Client: An arginine on one of the target's helices sits among several of my binder's side chains. The target is the Zn(2)-C6 fungal-type domain-containing protein from Sporormia fimetaria CBS 119925, possibly just one domain of it.

Target sequence: MPKVPSSSSTNRRLSLASFIDDFGDTMPVPCRNCRVAGLSCRVHVRSGRCNECNRKNLRNCNIRISENEWAAIRDEKNRLQARLDELRQKEEEMRKEKQEIQEALRVNAEKAAEAIAVEDASLTLLEQQEGTVAPSDGLALSPFTWSAMSGFGDEVWAAGVPEYLGDPRVGSGGTVPTSGDNS

Starting minibinder: SSLSKAERLSKLMSMMAFYNQLEQELEAAEDEEADDAGAENFDDMSPKGQNKFLIAYMDDIFREELPKL

Predicted complex (target, then binder):
Amino acid sequence: MPKVPSSSSTNRRLSLASFIDDFGDTMPVPCRNCRVAGLSCRVHVRSGRCNECNRKNLRNCNIRISENEWAAIRDEKNRLQARLDELRQKEEEMRKEKQEIQEALRVNAEKAAEAIAVEDASLTLLEQQEGTVAPSDGLALSPFTWSAMSGFGDEVWAAGVPEYLGDPRVGSGGTVPTSGDNS
Amino acid sequence: SSLSKAERLSKLMSMMAFYNQLEQELEAAEDEEADDAGAENFDDMSPKGQNKFLIAYMDDIFREELPKL
Repeated sequence: MPKVPSSSSTNRRLSLASFIDDFGDTMPVPCRNCRVAGLSCRVHVRSGRCNECNRKNLRNCNIRISENEWAAIRDEKNRLQARLDELRQKEEEMRKEKQEIQEALRVNAEKAAEAIAVEDASLTLLEQQEGTVAPSDGLALSPFTWSAMSGFGDEVWAAGVPEYLGDPRVGSGGTVPTSGDNS
Repeated sequence: SSLSKAERLSKLMSMMAFYNQLEQELEAAEDEEADDAGAENFDDMSPKGQNKFLIAYMDDIFREELPKL
């Protein structure tokens, strides 16, 4: 049991103040006591007094809120909070999707490394026959083939530079000139 | 609101414990004390009336806050 078995009037009053602290609404215009003290004035429709006036047992909490005004304040607060919760969920979904794309890029890079390993095995066989095989096969590619990889295919490889490996700039010396906010 | 979802849950759990304590106090009292006088301030209520007020207030908070979890 977090409390003494019997509650005193003081304990009840302080508990009420704490509940208003946690679940009440901040008044647009604080009561006089809160304004003088520079404190946040929070109220609930059933509390009778604001949180601080309950805590300090002050009887002249000068707040007046009609039931309609209170309902409107509560409804707007709930609507805005629900919207914030929705936005937070969308942020989490986007973060997870970003992580999934980053993982897919890592897997694709592993596939490329595997393909290179197979090619290296082929080159090893050629080296066993002639000793050393120069990488002239790479030089047999035309300048247009290299230009196409630089123009179109290069962006596929370079634009996929993952941010998960620290913060290297994308591409070979060139930056992706997209928005600099990288957010 | 200023409370995160985790903070909100923690506060609601603490409220539930206090709620149960006040319910036990009301059951132990079993008085016929009528506490429907028009007290305007919490301090003007009898101890039993204060417990009933707090229970009703916590019920309102539970009803409003639990769906947000």

Consultant: That is the target's R12, near L16, F19 and F23. Your binder faces them with two helices and a connecting loop. All structures and binding outcomes here are computed, not measured. Each trial is compared with the parent sequence, the best design so far.

Client: Take L22→I in helix 1 with E65→Q in helix 2. L22 grazes the target's S7, and E65 rests on its F23. Better binder or worse?

Consultant: Better, as predicted, so both enter the parent sequence. I22 has no steady contact, Q65 stays on F23, and the binder's I61 gains the target's H44. A neutral amide may suit an aromatic neighbor better than a charge, but neither mutation is isolated.

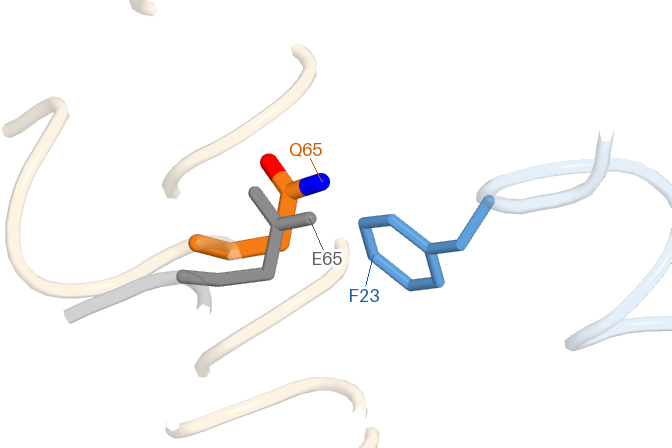
E65→Q beside the target's F23, with the old side chain gray, the new one orange and target residues blue. Throughout, dashed lines are the polar contacts of just the one model drawn; only those that persist from model to model count as bonds in the text.

Client: L12, in helix 1, also lies against the target's F23. Would L12→Q change binding?

Consultant: Yes, predicted binding is far weaker. Q12 still reaches F23, so proximity is not enough. The ring probably needs a greasy partner here, and burying an amide is costly.

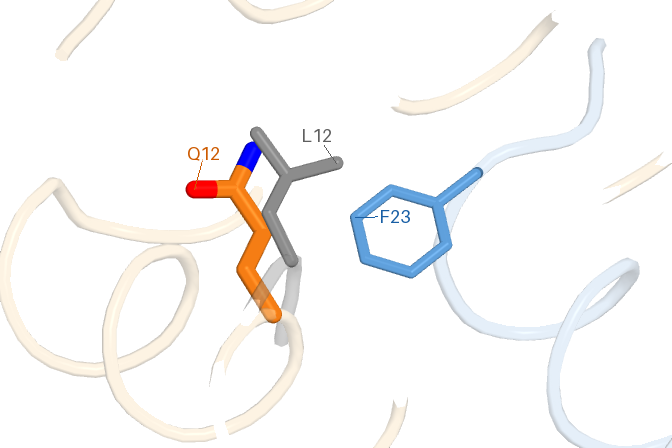
L12→Q with the target's F23.

Client: The loop's F42 contacts the target's R12, R13 and L16. Does F42→L bind more tightly or more loosely?

Consultant: Neither; it is predicted to bind about as well, and F42 stays. Leucine covers the same residues, while the binder's N41 picks up the target's R49. Hydrophobic bulk seems sufficient, with no ring required.

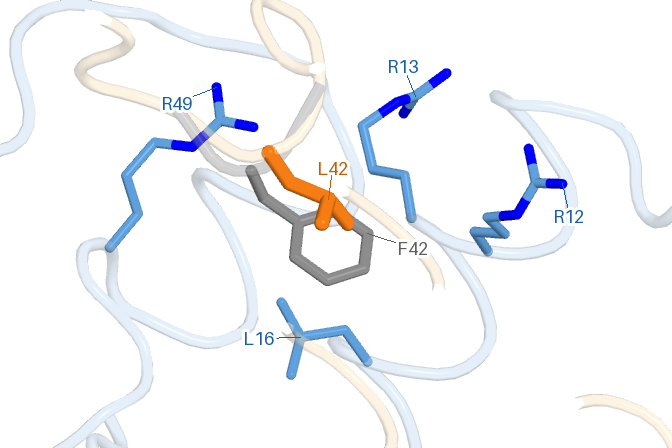
F42→L with the target's R12, R13, L16 and R49.

Client: A56, in helix 2, just brushes the target's R46. If I drop A56→P, do I miss a better binder?

Consultant: Yes, it is predicted to bind better and joins the parent sequence. P56 settles against R46. The binder's F18 gains the target's R12 and Y57 hydrogen-bonds to its I20 backbone, while F53 loses the target's L16 and M58 its F19. Proline may reseat the helix, though the cause is uncertain.

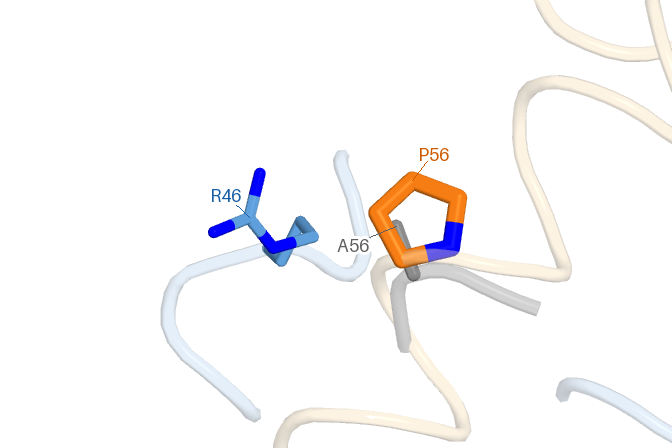
A56→P with the target's R46.

Client: E25→Q with D43→R: good idea or bad? E25, in helix 1, touches the target's S6, hydrogen-bonds to its S7 backbone and salt-bridges R12. The loop's D43 salt-bridges the target's R13 and hydrogen-bonds to N57.

Consultant: Bad; predicted binding falls sharply, and no reliable bound arrangement emerges. Removing two acids and adding a positive charge beside the target's arginines could explain it, but the effects cannot be separated.

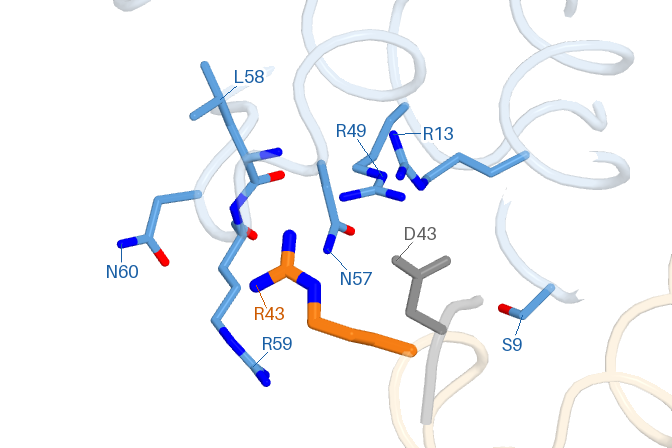
D43→R overlaid on the parent complex, near the target's R13, R49, N57 and R59.

Client: N51, in helix 2, lightly touches the target's S7 and R12. Does N51→K make a better or worse binder?

Consultant: A worse one, by prediction. K51 lies against R12, bringing like charges together. The binder's E25 loses its R12 salt bridge and S7 backbone bond, and M15 loses the target's F23, although M58 regains F19. Repulsion may disturb that polar network.

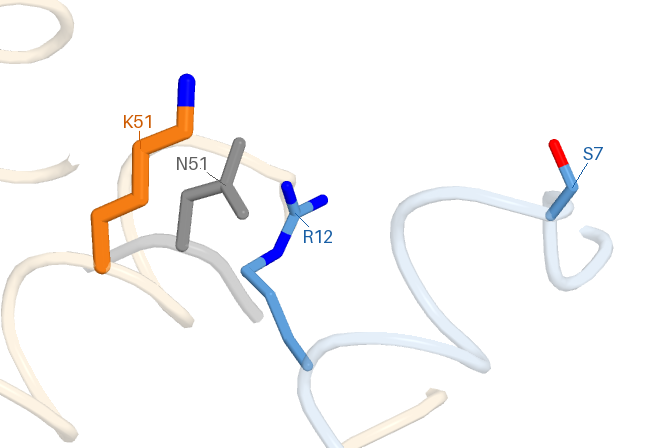
N51→K with the target's S7 and R12.

Client: L3, near the binder's N-terminus, leans on the target's D22. Q50, in helix 2, hydrogen-bonds to its S9 and R12. Would L3→N with Q50→E bind any differently?

Consultant: Yes, far more weakly in the prediction, with no trustworthy placement. Glutamate might seem to suit R12, but it cannot donate hydrogen bonds as glutamine does. Losing leucine's packing could equally be responsible.

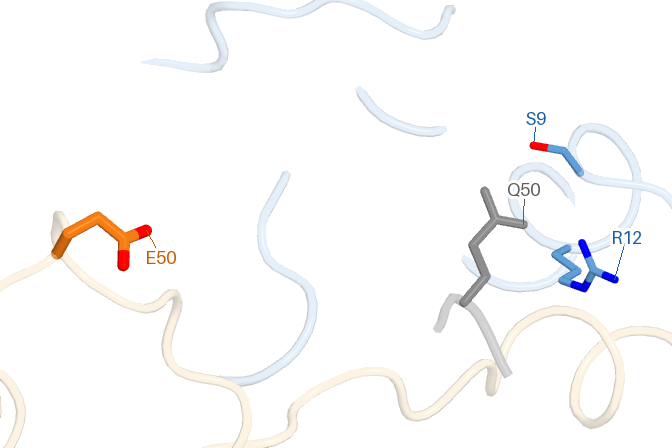
Q50→E overlaid on the parent complex, beside the target's S9 and R12.

Client: Now Q21→E, N51→K and Y57→F together. Q21, in helix 1, skims the target's S6 and S7, and N51 its S7 and R12. Y57, in helix 2, sits among the target's L16, F19, H44, R46 and S47 and hydrogen-bonds to its I20 backbone. Tighter or looser?

Consultant: Predicted tighter, and all three enter the parent sequence. F57 trades that hydrogen bond for packing against I20 and keeps its other neighbors. E21 only grazes S7, and K51 still crowds R12. The binder's I22, F53 and M58 gain the target's R12, L16 and F19 respectively, though some contacts go, including E25's salt bridge. Since N51→K hurts alone, its companions probably compensate.

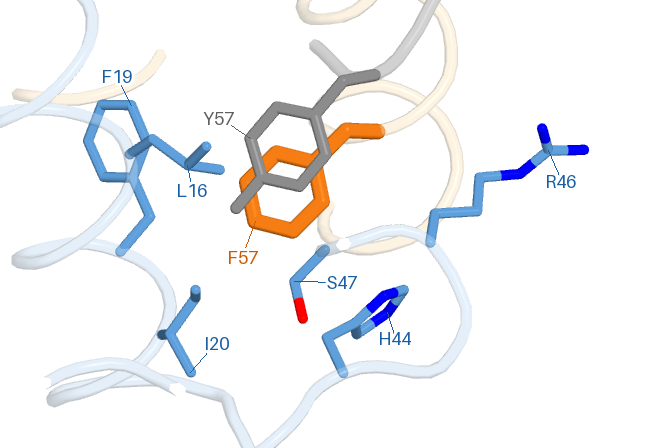
Y57→F with the target's L16, F19, I20, H44, R46 and S47.

Client: M15, in helix 1, meets the target's F19, and F42 covers its R12, R13 and L16. Would skipping M15→V with F42→D cost me a better binder?

Consultant: No; predicted binding is far worse, and the complex becomes uncertain. Valine may fall short of F19, and aspartate lacks the greasy bulk that phenylalanine and leucine share. Either could be the cause.

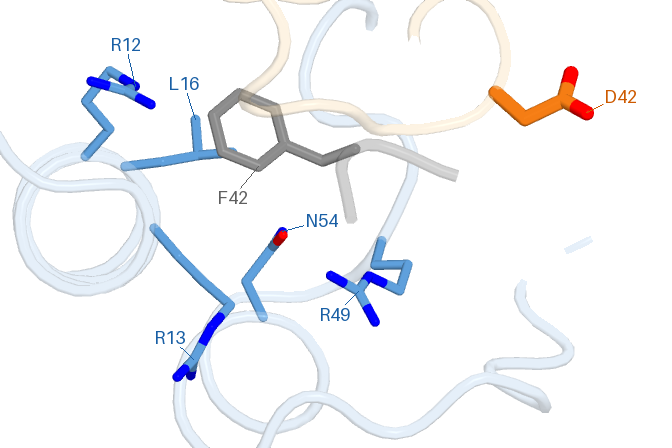
F42→D overlaid on the parent complex, near the target's R12, R13 and L16.

Client: In helix 2, I61 presses on the target's F23 and E64 hydrogen-bonds to its H44. Is I61→E with E64→A a good idea?

Consultant: No, computed affinity drops steeply, with no dependable binding geometry. The pair puts a charge at a hydrophobic contact and removes a hydrogen-bonding group, and both plausibly hurt.

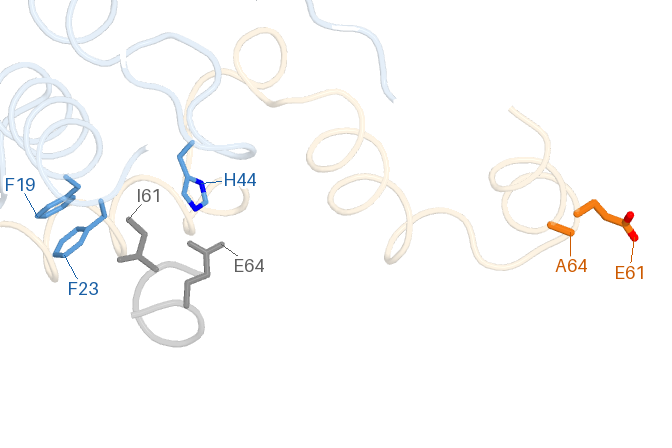
I61→E and E64→A overlaid on the parent complex, with the target's F19, F23 and H44.

Client: E25 now lies along the target's P5, S6 and S7, hydrogen-bonding to S7's side chain and backbone. L54, in helix 2, touches its R12 and L16. Is E25→F with L54→V better or worse?

Consultant: Much worse, in the model. F25 rests on R12 instead and cannot make the S7 bonds. The shorter V54 keeps only L16, and the binder's K51 also leaves R12. Lost polar anchoring and thinner packing may both contribute.

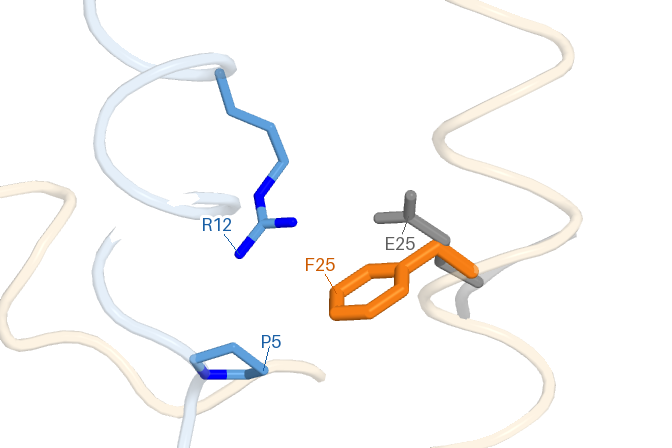
E25→F with the target's P5 and R12, the old binder overlaid on the new pose.

Client: Q50 bonds to the target's S9 and R12, D60 in helix 2 salt-bridges its R46 and touches H44, and I61 meets F23. Would Q50→H, D60→Y and I61→W change binding?

Consultant: Yes, it is predicted to be far weaker, and the binder finds no convincing position. The salt bridge is forfeited and three rings may crowd the interface, but no single mutation can be blamed.

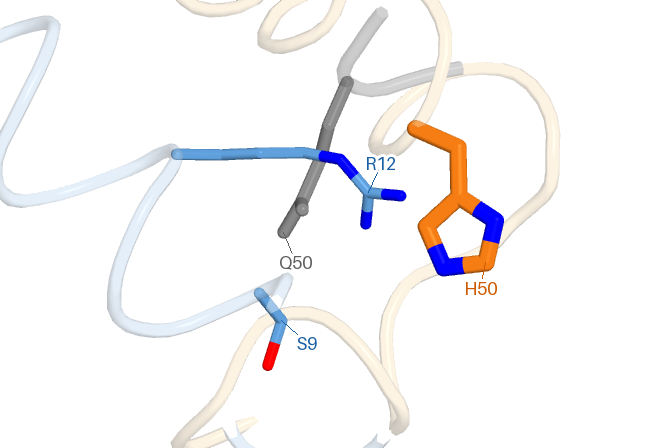
Q50→H with the target's S9 and R12.

Client: I22 now contacts the target's R12, with I61 on its F23. Does I22→V with I61→F bind more tightly or more loosely?

Consultant: Far more loosely, the model says. V22 has no lasting contact, while F61 spreads across the target's F19, F23, G24 and H44. Touching more is no guarantee of a better fit: the ring may be too bulky, or the lost R12 contact may matter.

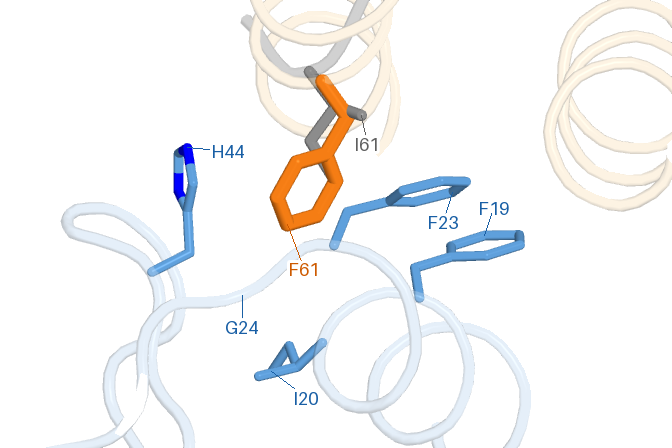
I61→F with the target's F19, I20, F23, G24 and H44.

Client: E25→Q with I61→A alters the partners of the target's S7 and F23. Would I miss a better binder by leaving it out?

Consultant: No, predicted binding declines sharply, without a credible docked structure. Glutamine may accept the S7 hydrogen bonds less well, and alanine probably leaves a gap at F23. Both positions keep appearing in poor variants, though never alone.

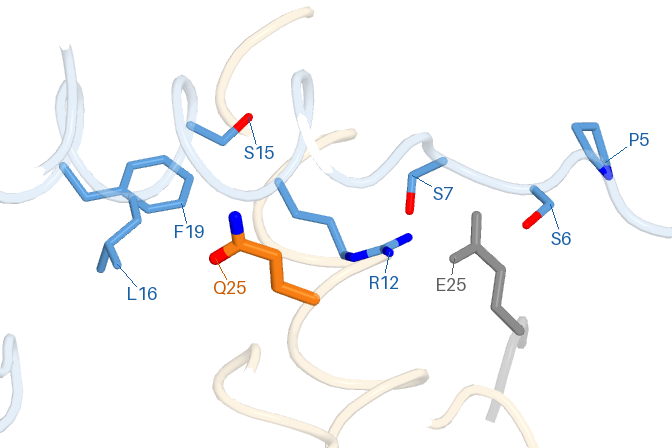
E25→Q overlaid on the parent complex, near the target's P5, S6, S7 and R12.

Client: P56 rests on the target's R46. Reverting with P56→A: good idea or bad?

Consultant: Neither; predicted binding holds steady, and P56 stays. A56 has no stable contact, while the binder's I61 and E64 gain packing on the target's H44, perhaps compensating. Proline's earlier advantage seems to depend on the surrounding sequence.

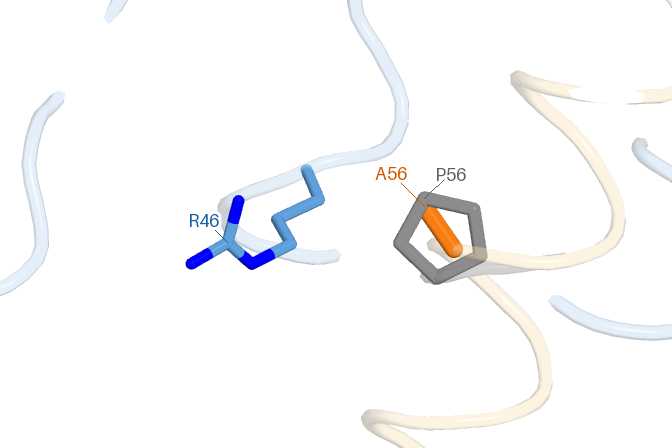
P56→A with the target's R46.

Client: F57 nestles among the target's L16, F19, I20, H44, R46 and S47. Does F57→Y give a better or worse binder?

Consultant: A worse one, as modelled. Y57 keeps the other neighbors but loses I20, and its earlier backbone bond does not return. An unsatisfied hydroxyl probably suits this pocket poorly, which supports Y57→F contributing to the earlier gain.

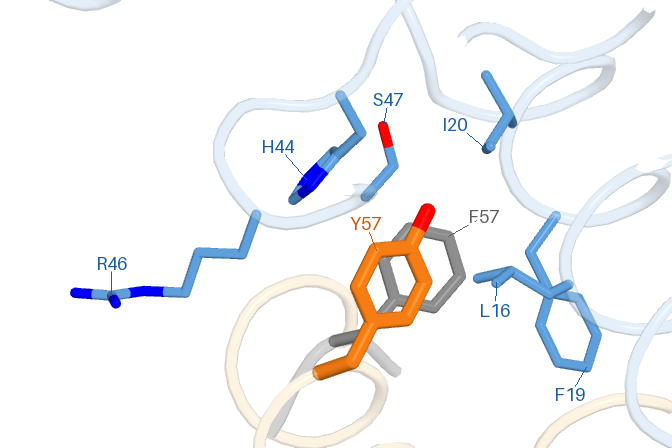
F57→Y with the target's L16, F19, I20, H44, R46 and S47.

Client: D43 salt-bridges the target's R13 and bonds to its N57, while E64 bonds to its H44. Would D43→N with E64→R bind differently?

Consultant: Yes, more weakly by prediction. N43 hydrogen-bonds to R13 and touches N57, but the salt bridge is gone. R64 merely grazes the target's V45, and the binder's E25 loses its S7 backbone bond. This arginine-rich surface probably prefers the acids.

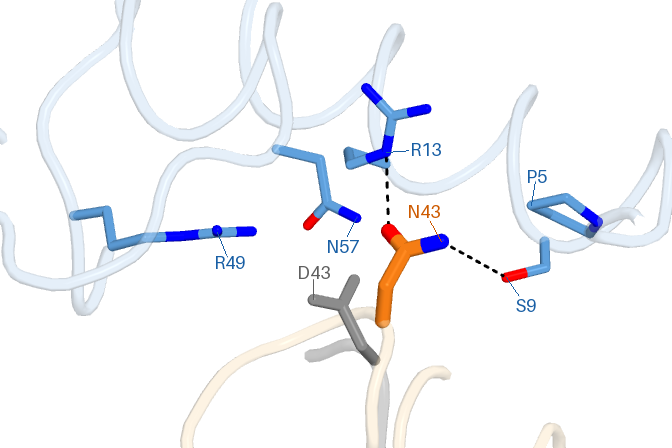
D43→N with the target's R13, R49 and N57.

Client: In helix 2, K51 lies by the target's R12, L54 touches its R12 and L16, and Q65 its F23. Is K51→F, L54→E and Q65→L tighter or looser?

Consultant: Predicted far looser, with no reliable complex. Charge against L16 may outweigh any relief from removing lysine, but the three mutations are not separable.

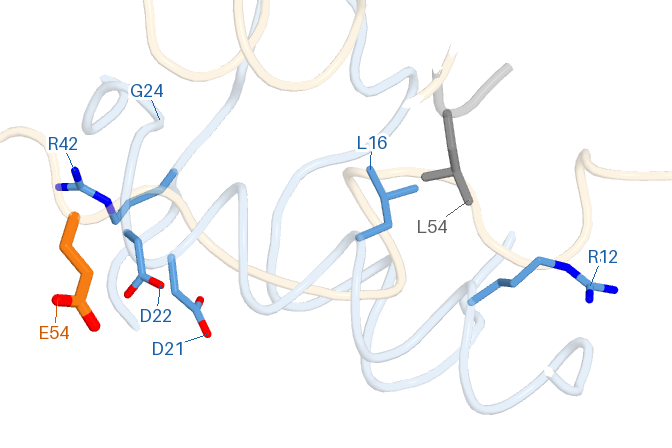
L54→E overlaid on the parent complex, with target residues including R12 and L16.

Client: Which design comes out best?

Consultant: The one carrying Q21→E, L22→I, N51→K, A56→P, Y57→F and E65→Q. It is predicted to bind far better than the start, with a confidently modelled interface.

Final sequence: SSLSKAERLSKLMSMMAFYNEIEQELEAAEDEEADDAGAENFDDMSPKGQKKFLIPFMDDIFREQLPKL

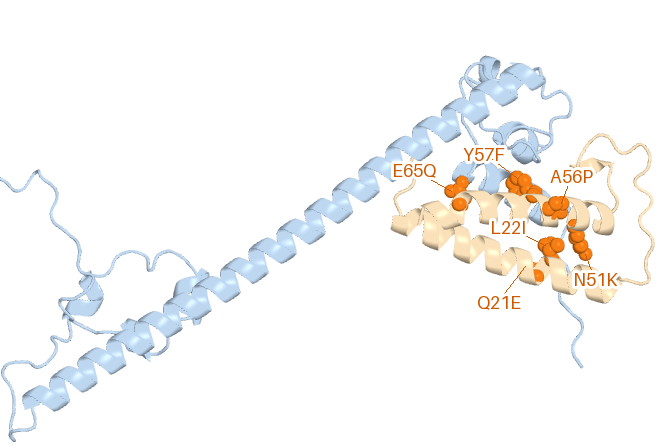
The final complex, target pale blue and binder pale orange, with side chains that differ from the start as orange spheres.

Client: What does this target want from a binder?

Consultant: The predictions favor hydrophobic cover for the target's L16, F19, I20 and F23. Single mutations give the clearest evidence: leucine over glutamine at binder position 12, phenylalanine over tyrosine at 57, and either phenylalanine or leucine at 42. Combined mutations suggest keeping M15, L54 and I61 at their present size and character.

Around that core, they favor the binder's E25 at the target's S7, Q50 at S9 and R12, D43 at R13, D60 at R46 and E64 at H44, though these too change only in combinations. Proline at binder position 56 appears optional in the final design. Avoid polar or charged groups in the core, drastic size changes at 61, and trading acids for positive charges near the target's arginines; the binder's K51 looks tolerated rather than helpful.